Sequence changes in an antibody Fv modelled against an LtfC/p132/Gp6 beta-sandwich domain-containing protein

Target sequence: MDYTDIGAPQQRIRIWLKRGSPLRFALSPVTLPAGATVTLEAGARSFPATVTADSVSWRIEPADADLIPDRAVVRIRCMFLDDPTTVEPWLKGVVARDD

Starting Fv, with heavy (HC) and light (LC) chains each numbered sequentially: VH: QVHLVQSGSELKKPGASVKVSCKASGYTYDPLIIKWVRQAPGQGLEWMGWIGIGIGLEAYAQGFTGRFVFSLDTSVDTAFLEISSLKTEDTGIYYCATQRPTDPDIPIIDFANLEVWGRGTLVTVSS VL: QSVLTQPPSASGTPGQSVNISCSGSSSNIGRNIIYWYQQLPGTAPKLLIYRNDKRPSGVPDRFSGSKSDTSASLAISGLRSEDEADYYCATSDIRQQAALFGGGTKLTVL

The two are predicted to dock like this:
């Protein structure tokens, strides 16, 4: 990483979830090599992103989003098609529920 | 055309707190991504982070994970930046900015796309 | 952390053209999407160029952007005295979940 090791992956996100609402957002511009994937982990659940030419996105429907507990750890990671697979942490944070 | 109206300048002593506001008015986007940028006197632009109105997301840049808190009052489409335990090096102009939405269903966060800016709020911290 | 580097100053005379460069501290600029901002004295920044070479509505076509693998450039043709301002390049950095700004270029119109 281009960083201070301690600092660079420490950007914090808070995801506020409300019962009955989807979790939906996209990050752009993002250009990934062929075969790269991105996942959002929230607690015990893992959600692959939809990858387009210049974006990565999630739409996590209420049936799944409602099951993510308050204070669940969130991680967004990119995995490259390598041998061995390179995993790149993008984001770390927590879920907050106000329902 | 959205407009961002920021609160007036503030003069504070070290150790105090300040809360600056950024009200979205005019034709509002749904959702609206409010980004915060600092400019110290005579210096360049520095990214602080962002918060979504209409989506439940907020994120802070590394240097801004402690004394800096973003919040919202969605009833009046207003974002806030609160800075606690003010230091003299917090002196600067604090801008809010937003991007225009490109997808009504899935909000797209383009970090460097700052199409609409508030006029800035000068915060002066002096002993 | 990747740094966007701009010359601290640039100058030109009315009617001439000027280019302001923006380069990375590594070879990353070729993969970056570049934005340009104008900040007139005492005012908030204004978006001039987005996604390397596109102009928002209301920005005159005498402002143009270009990008190669090693640098990005803002060109201002038909230079006017009111173009005297600070100019910033910026890029999105997904790993930092942030915008990165260049240090700015003060343009003087002589």
């Amino acid at each position: 990483m281009d960083y201070t090791d301690i600092g660079a992956p420490q950007q914090r996100i808070r995801i506020w979830l409300k019962r009955g609402s989807p979790l939906r957002f996209a990050l752009s511009p993002v250009t990934l090599p062929a075969g790269a994937t991105v996942t959002l982990e929230a607690g015990a659940r893992s959600f692959p992103a939809t990858v387009t030419a210049d974006s990565v996105s999630w739409r996590i429907e209420p049936a799944d989003a409602d099951l993510i507990p308050d204070r669940a750890v969130v991680r967004i990671r990119c995995m490259f098609l390598d041998d061995p697979t390179t995993v790149e942490p993008w984001l770390k944070g927590v879920v907050a529920r106000d329902d | 055309q959205v407009h961002l109206v920021q609160s007036g300048s503030e003069l504070k002593k070290p150790g105090a707190s300040v809360k600056v506001s950024c009200k979205a008015s005019g034709y509002t986007y749904d959702p609206l991504i409010i980004k915060w940028v600092r400019q110290a006197p005579g210096q360049g632009l520095e990214w602080m982070g962002w918060i979504g109105i209409g989506i439940g997301l907020e994120a802070y840049a590394q240097g801004f994970t402690g004394r800096f808190v973003f919040s919202l009052d969605t009833s009046v489409d207003t974002a806030f930046l609160e800075i606690s335990s003010l230091k003299t090096e917090d002196t600067g102009i604090y801008y809010c900015a937003t991007q225009r939405p490109t997808d009504p269903d899935i909000p797209i966060i383009d970090f460097a796309n700052l199409e609409v800016w508030g006029r800035g709020t000068l915060v002066t911290v002096s002993s | 952390q990747s740094v966007l580097t701009q010359p601290p100053s640039a100058s030109g005379t009315p009617g001439q053209s000027v280019n302001i460069s923006c380069s990375g501290s590594s070879s990353n600029i070729g993969r970056n999407i570049i934005y340009w901002y104008q900040q007139l004295p005492g005012t908030a920044p204004k978006l001039l160029i987005y996604r390397n070479d596109k102009r928002p509505s209301g920005v005159p076509d005498r402002f143009s952007g270009s990008k190669s693998d090693t640098s990005a450039s803002l060109a201002i043709s038909g230079l006017r005295s009111e173009d005297e301002a600070d100019y910033y390049c910026a890029t999105s950095d997904i790993r930092q979940q942030a915008a990165l700004f260049g240090g700015g270029t003060k343009l003087t119109v002589l």

All structures and outcomes here are computational predictions, and none comes from an assay.

1. LC I33V shortens a CDR-L1 residue that rests against target P29. Its predicted effect on binding is positive, and it enters the baseline. Valine keeps the contact, while LC R31 gains a salt bridge to target E88. The smaller side chain may let neighbouring loops settle more favourably.

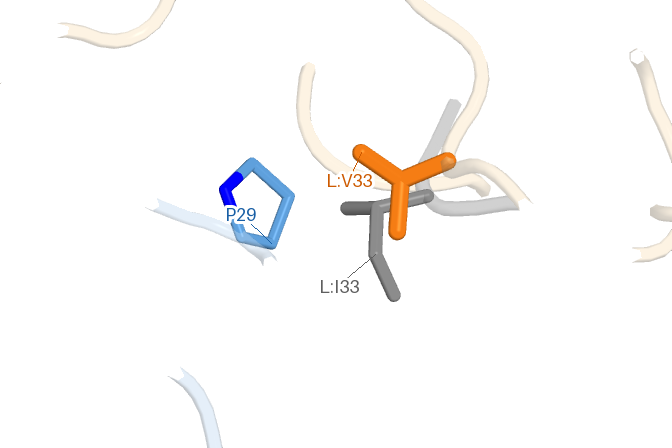
LC I33V beside target P29, with the old side chain gray, the new one orange and target residues blue. Each close-up shows one of several predicted models, with close polar atoms joined by dashes; the text follows the consensus of the predictions, so the two can differ.

2. HC I109Y replaces a CDR-H3 residue that contacts target F25 and L27 and pairs its backbone with target A26 and S28. As a result, predicted affinity falls sharply. Tyrosine keeps the backbone hydrogen bonds and the F25 contact but loses L27. Its rigid ring is probably too bulky for this site.

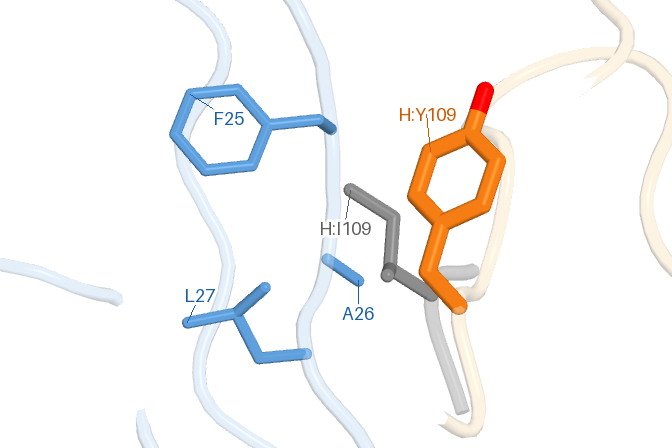
HC I109Y with target F25, A26 and L27.

3. HC D105N removes the charge from a CDR-H3 residue that forms a salt bridge with target R59 and a backbone hydrogen bond with target R24. What it produces in the model is essentially unaltered binding, so the baseline stands. Only the R24 bond survives, suggesting that the salt bridge contributes little.

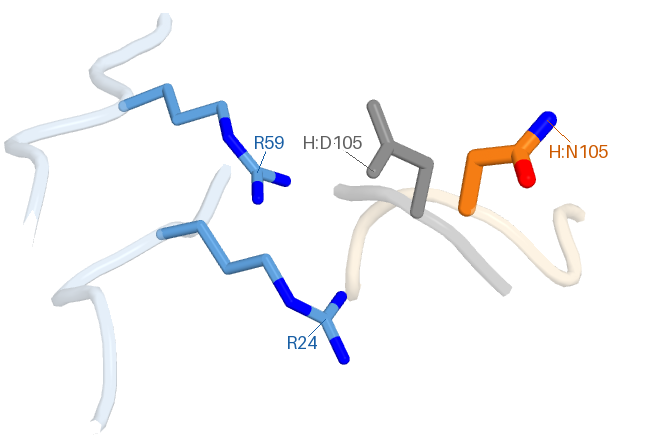
HC D105N with target R24 and R59.

4. HC D105Y puts an aromatic ring in place of the same aspartate, next to target R24 and R59. Introduced into the baseline, it is predicted to be neutral and is not kept. Again the R24 bond stays and the salt bridge goes, so the position appears to tolerate bulk as well.

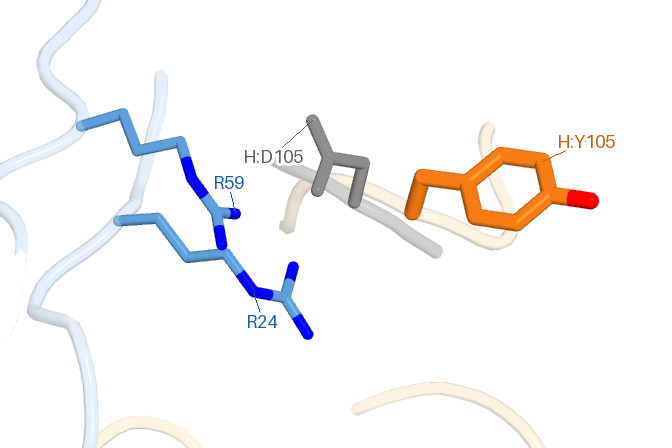
HC D105Y with target R24 and R59.

5. HC I109L moves the branch point of the side chain lying against target F25 and L27. Introducing it leaves predicted affinity about the same, and isoleucine stays. Leucine preserves both contacts and the backbone pairing, consistent with a site suited to a medium-sized aliphatic residue.

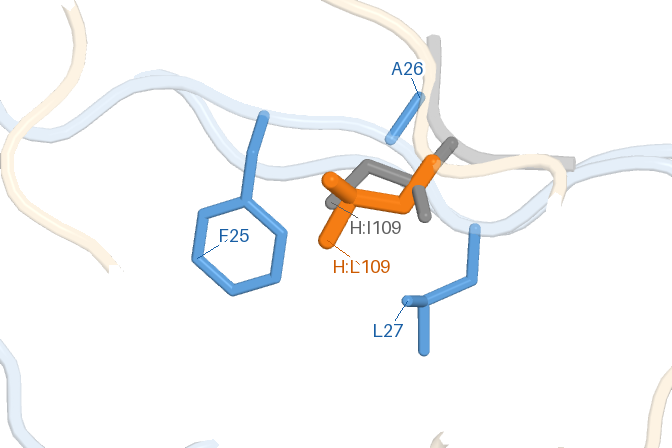
HC I109L with target F25, A26 and L27.

6. HC P31Y replaces a CDR-H1 proline that has no stable contact with the target. The computed effect on binding is positive, and the change is carried forward. Tyrosine makes no stable contact either, but HC E58 gains a hydrogen bond to target W16, HC D110 reaches target P29, and LC Q97 reaches target W90. The benefit is presumably indirect, perhaps through loop shape.

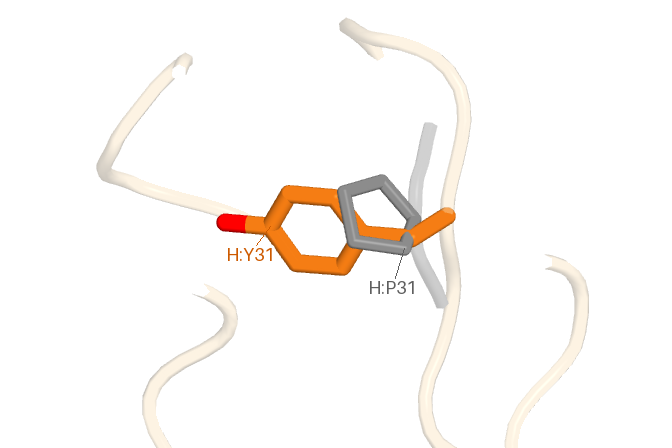
HC P31Y, with no target residue close enough to be drawn.

7. HC G56M and LC V33W enlarge a CDR-H2 glycine whose backbone bonds to target W16 and the valine beside target P29. With this pair, predicted affinity is lost, and both are dropped. Methionine adds side-chain contact with W16 and tryptophan reaches target D54, but the HC D110 and LC Q97 contacts from design 6 disappear. Added bulk at either site may displace the loops.

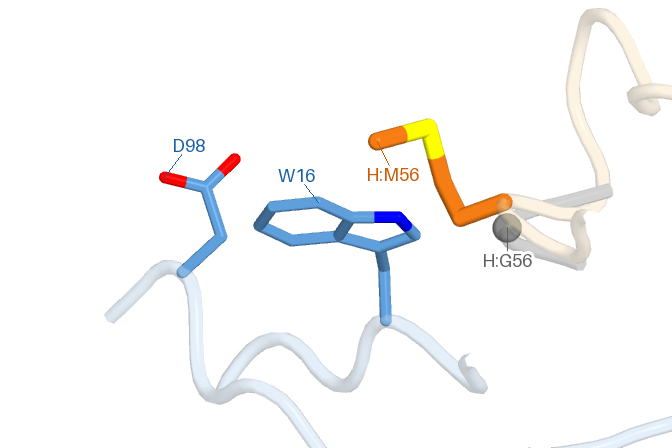
HC G56M with target W16 and D98.

8. HC L57M alters a CDR-H2 residue nestled against target I15 and F25. The expected result is unaltered binding, and leucine is retained. Methionine touches the same residues, so this hydrophobic patch seems to accept either nonpolar side chain.

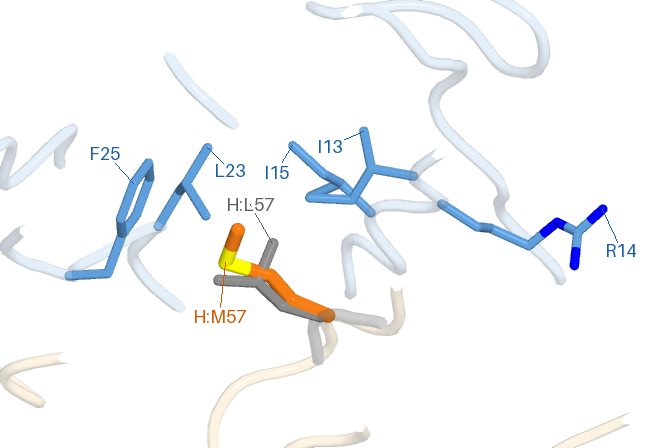
HC L57M with target I13, R14, I15, L23 and F25.

9. LC R51K exchanges a CDR-L2 arginine, which touches target P29 in the baseline, for another basic residue. In the model this is a neutral change for binding, and it is not adopted. Lysine has no lasting contact with the target, which suggests that the arginine contact is peripheral.

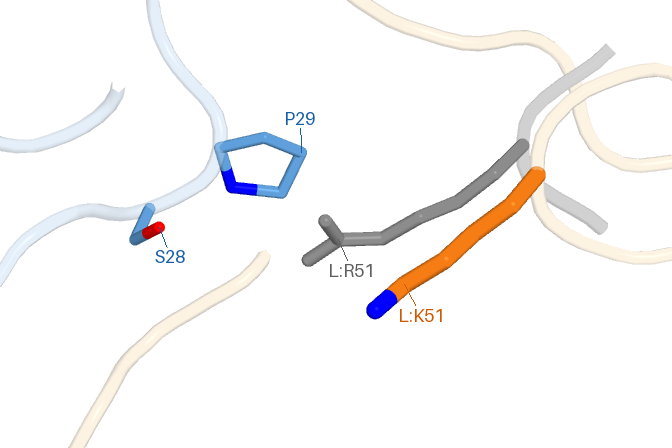
LC R51K with target S28 and P29.

10. HC F111W enlarges a CDR-H3 ring that lies against target L27. Introducing it leaves computed affinity about the same, and the baseline holds. Tryptophan keeps that contact and adds none, so its extra surface apparently goes unused.

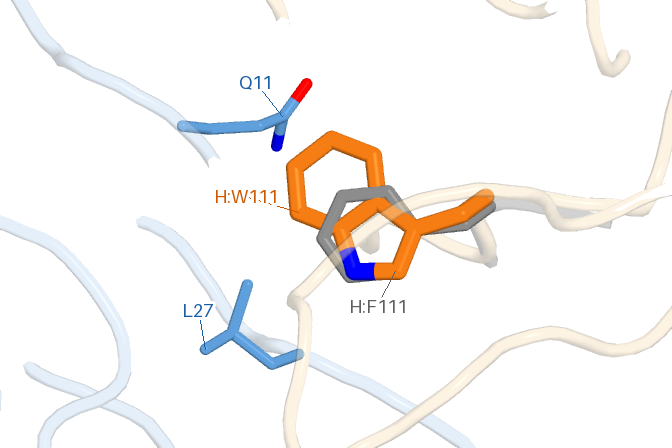
HC F111W with target Q11 and L27.

11. HC P107W replaces a CDR-H3 proline that touches target R24 and bonds through its backbone to target A26, while LC R95D reverses a CDR-L3 charge paired with target E88. Their joint predicted effect is negative, and neither is kept. Tryptophan adds contact with target F25 and a backbone bond to R24, but aspartate puts a negative charge near E88. Repulsion is a plausible cause, although losing the proline's rigidity could also matter.

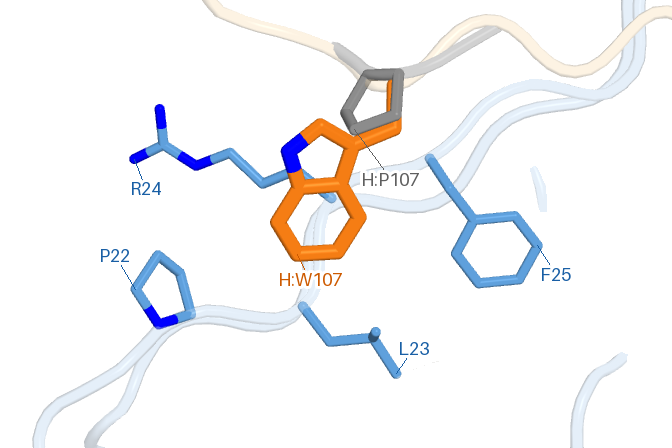
HC P107W with target P22, L23, R24 and F25.

12. HC D105S places a small polar residue where aspartate engages target R24 and R59. Predicted affinity is neither gained nor lost, and aspartate remains. Like asparagine and tyrosine, serine keeps the R24 bond without the salt bridge, implying that the side chain here matters little.

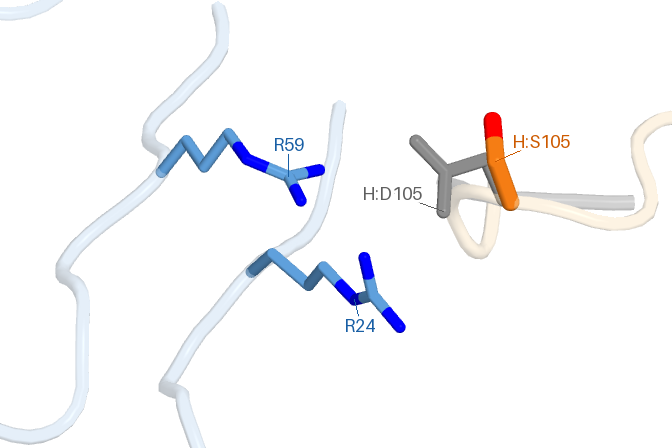
HC D105S with target R24 and R59.

13. HC I108T changes a CDR-H3 residue that only grazes target A26 and S28, and LC R31P removes the CDR-L1 arginine paired with target E88. Together they produce tighter predicted binding, and both join the baseline. Threonine settles against A26, while proline merely brushes target T31. HC L57 gains target I13, and contact with target L27 passes from HC I109 and HC F111 to LC I94. A closer fit in CDR-H3 or a stiffer CDR-L1 could be responsible, but the two changes cannot be separated.

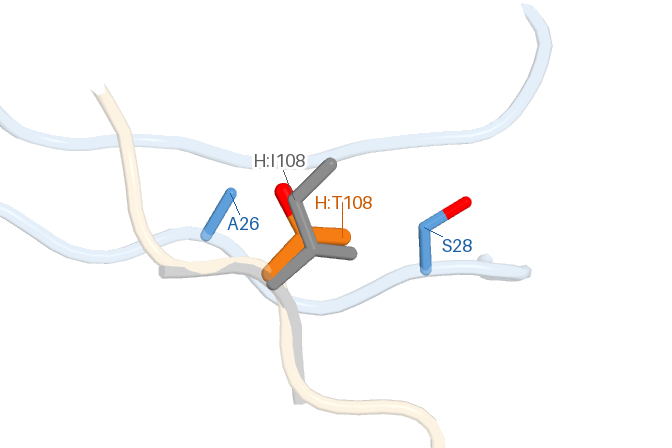
HC I108T with target A26 and S28.

14. HC G56I adds a branched side chain to the glycine bonded to target W16, and HC I109L alters the residue against target F25. In the model, the pair is a large setback for binding and is discarded. Isoleucine touches W16, leucine trades F25 for target L27, and HC Y60 and LC Q96 each lose a hydrogen bond to target R12. HC I109L alone was neutral on an earlier baseline, so position 56 is the likelier cause, though this remains unproven.

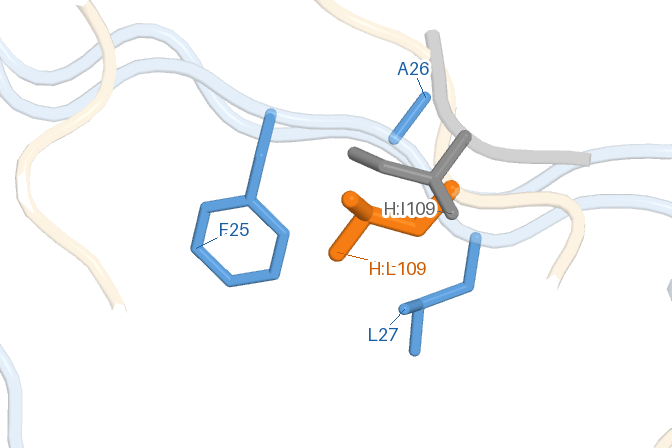
HC I109L with target F25, A26 and L27.

15. HC D30T removes a CDR-H1 salt bridge to target R24, and HC Y31F takes the hydroxyl from a residue with no stable target contact. Introducing them leaves predicted affinity about the same, and neither is retained. Both new residues only skim R24. Unless the effects cancel, the salt bridge and the hydroxyl are dispensable.

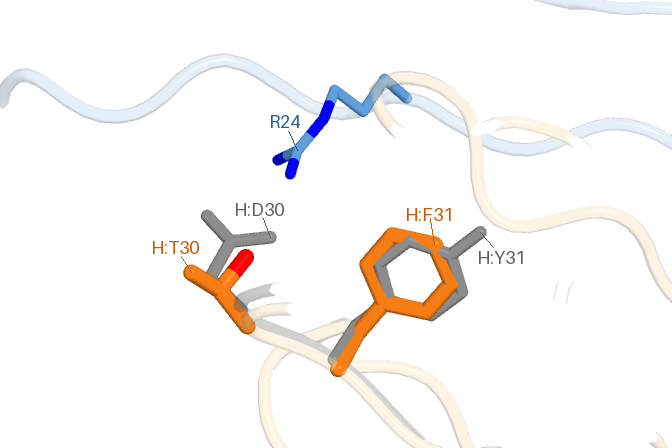
HC D30T and HC Y31F with target R24.

16. HC E58D shortens a CDR-H2 residue that hydrogen-bonds to target W16 and holds target R14 through backbone pairing, side-chain contact and a salt bridge. The predicted effect is negative, so glutamate stays. Aspartate keeps all these interactions, but HC Y60 and LC Q97 each lose a hydrogen bond to target R12. Reaching the same partners with a shorter side chain may pull the neighbouring backbone out of position.

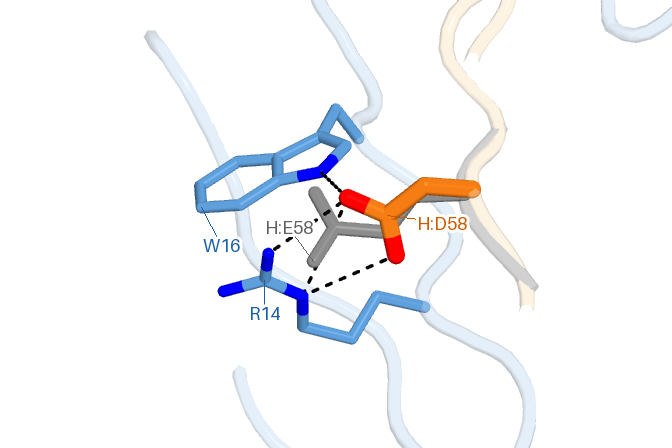
HC E58D with target R14 and W16.

17. HC Y31S shrinks the CDR-H1 tyrosine that lacks a stable target contact, and HC G56P constrains the glycine bonded to target W16. As a result, modelled affinity is lost, and the baseline is kept. Serine stays clear of the target, while proline keeps the backbone bond and touches target W16 and L23. The loop may need glycine's flexibility, or removing the ring may undo the gain of design 6.

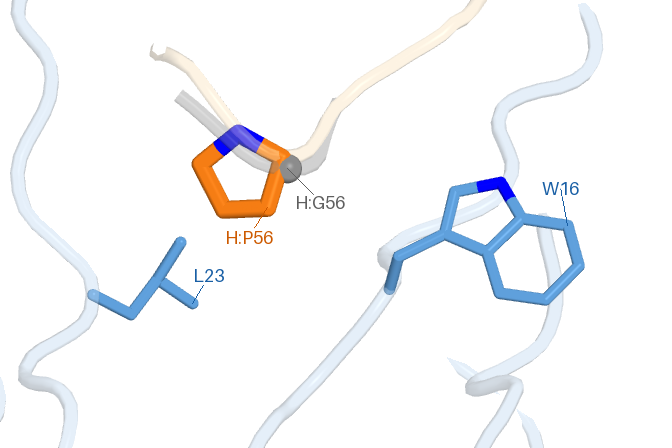
HC G56P with target W16 and L23.

Design 13 is the best overall, carrying HC P31Y, HC I108T, LC I33V and LC R31P. It is predicted to bind far better than the starting Fv, with a confidently modelled interface.

Final sequence: VH: QVHLVQSGSELKKPGASVKVSCKASGYTYDYLIIKWVRQAPGQGLEWMGWIGIGIGLEAYAQGFTGRFVFSLDTSVDTAFLEISSLKTEDTGIYYCATQRPTDPDIPTIDFANLEVWGRGTLVTVSS VL: QSVLTQPPSASGTPGQSVNISCSGSSSNIGPNVIYWYQQLPGTAPKLLIYRNDKRPSGVPDRFSGSKSDTSASLAISGLRSEDEADYYCATSDIRQQAALFGGGTKLTVL

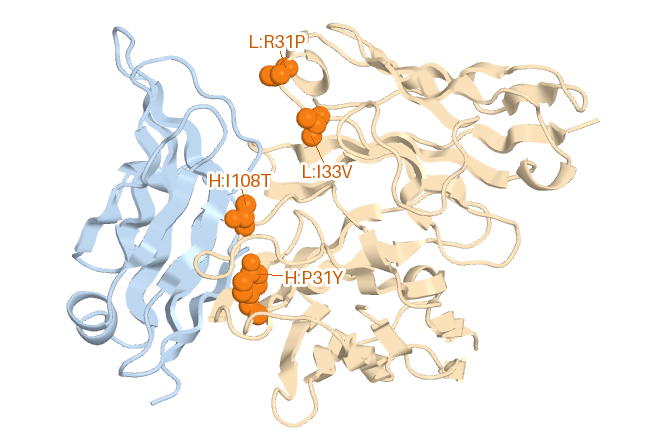
The final complex, with the target pale blue, the binder pale orange and side chains that differ from the start as orange spheres.

The predictions favour a binder that pairs its backbone with two stretches of the target. HC G56, E58 and Y60 run along target W16, R14 and R12, while HC P107 and I109 bond to target A26 and S28. Nonpolar side chains complete the interface: leucine or methionine at HC 57 against target I15 and F25, isoleucine or leucine at HC 109, and LC I94 against target L27, V30 and W90.

The models also prefer glutamate at HC 58, valine at LC 33, an aromatic residue at HC 31, and HC T108 together with LC P31. Glycine at HC 56 and arginine at LC 95 are the safer choices, although their replacements appear only alongside other changes. Salt bridges from HC 30 and HC 105 seem optional. The predictions argue against tyrosine at HC 109, a shorter acid at HC 58 and, less certainly, bulk at HC 56 or a negative charge facing target E88. Added contacts alone are a poor guide, since several designs gain them and still lose predicted affinity.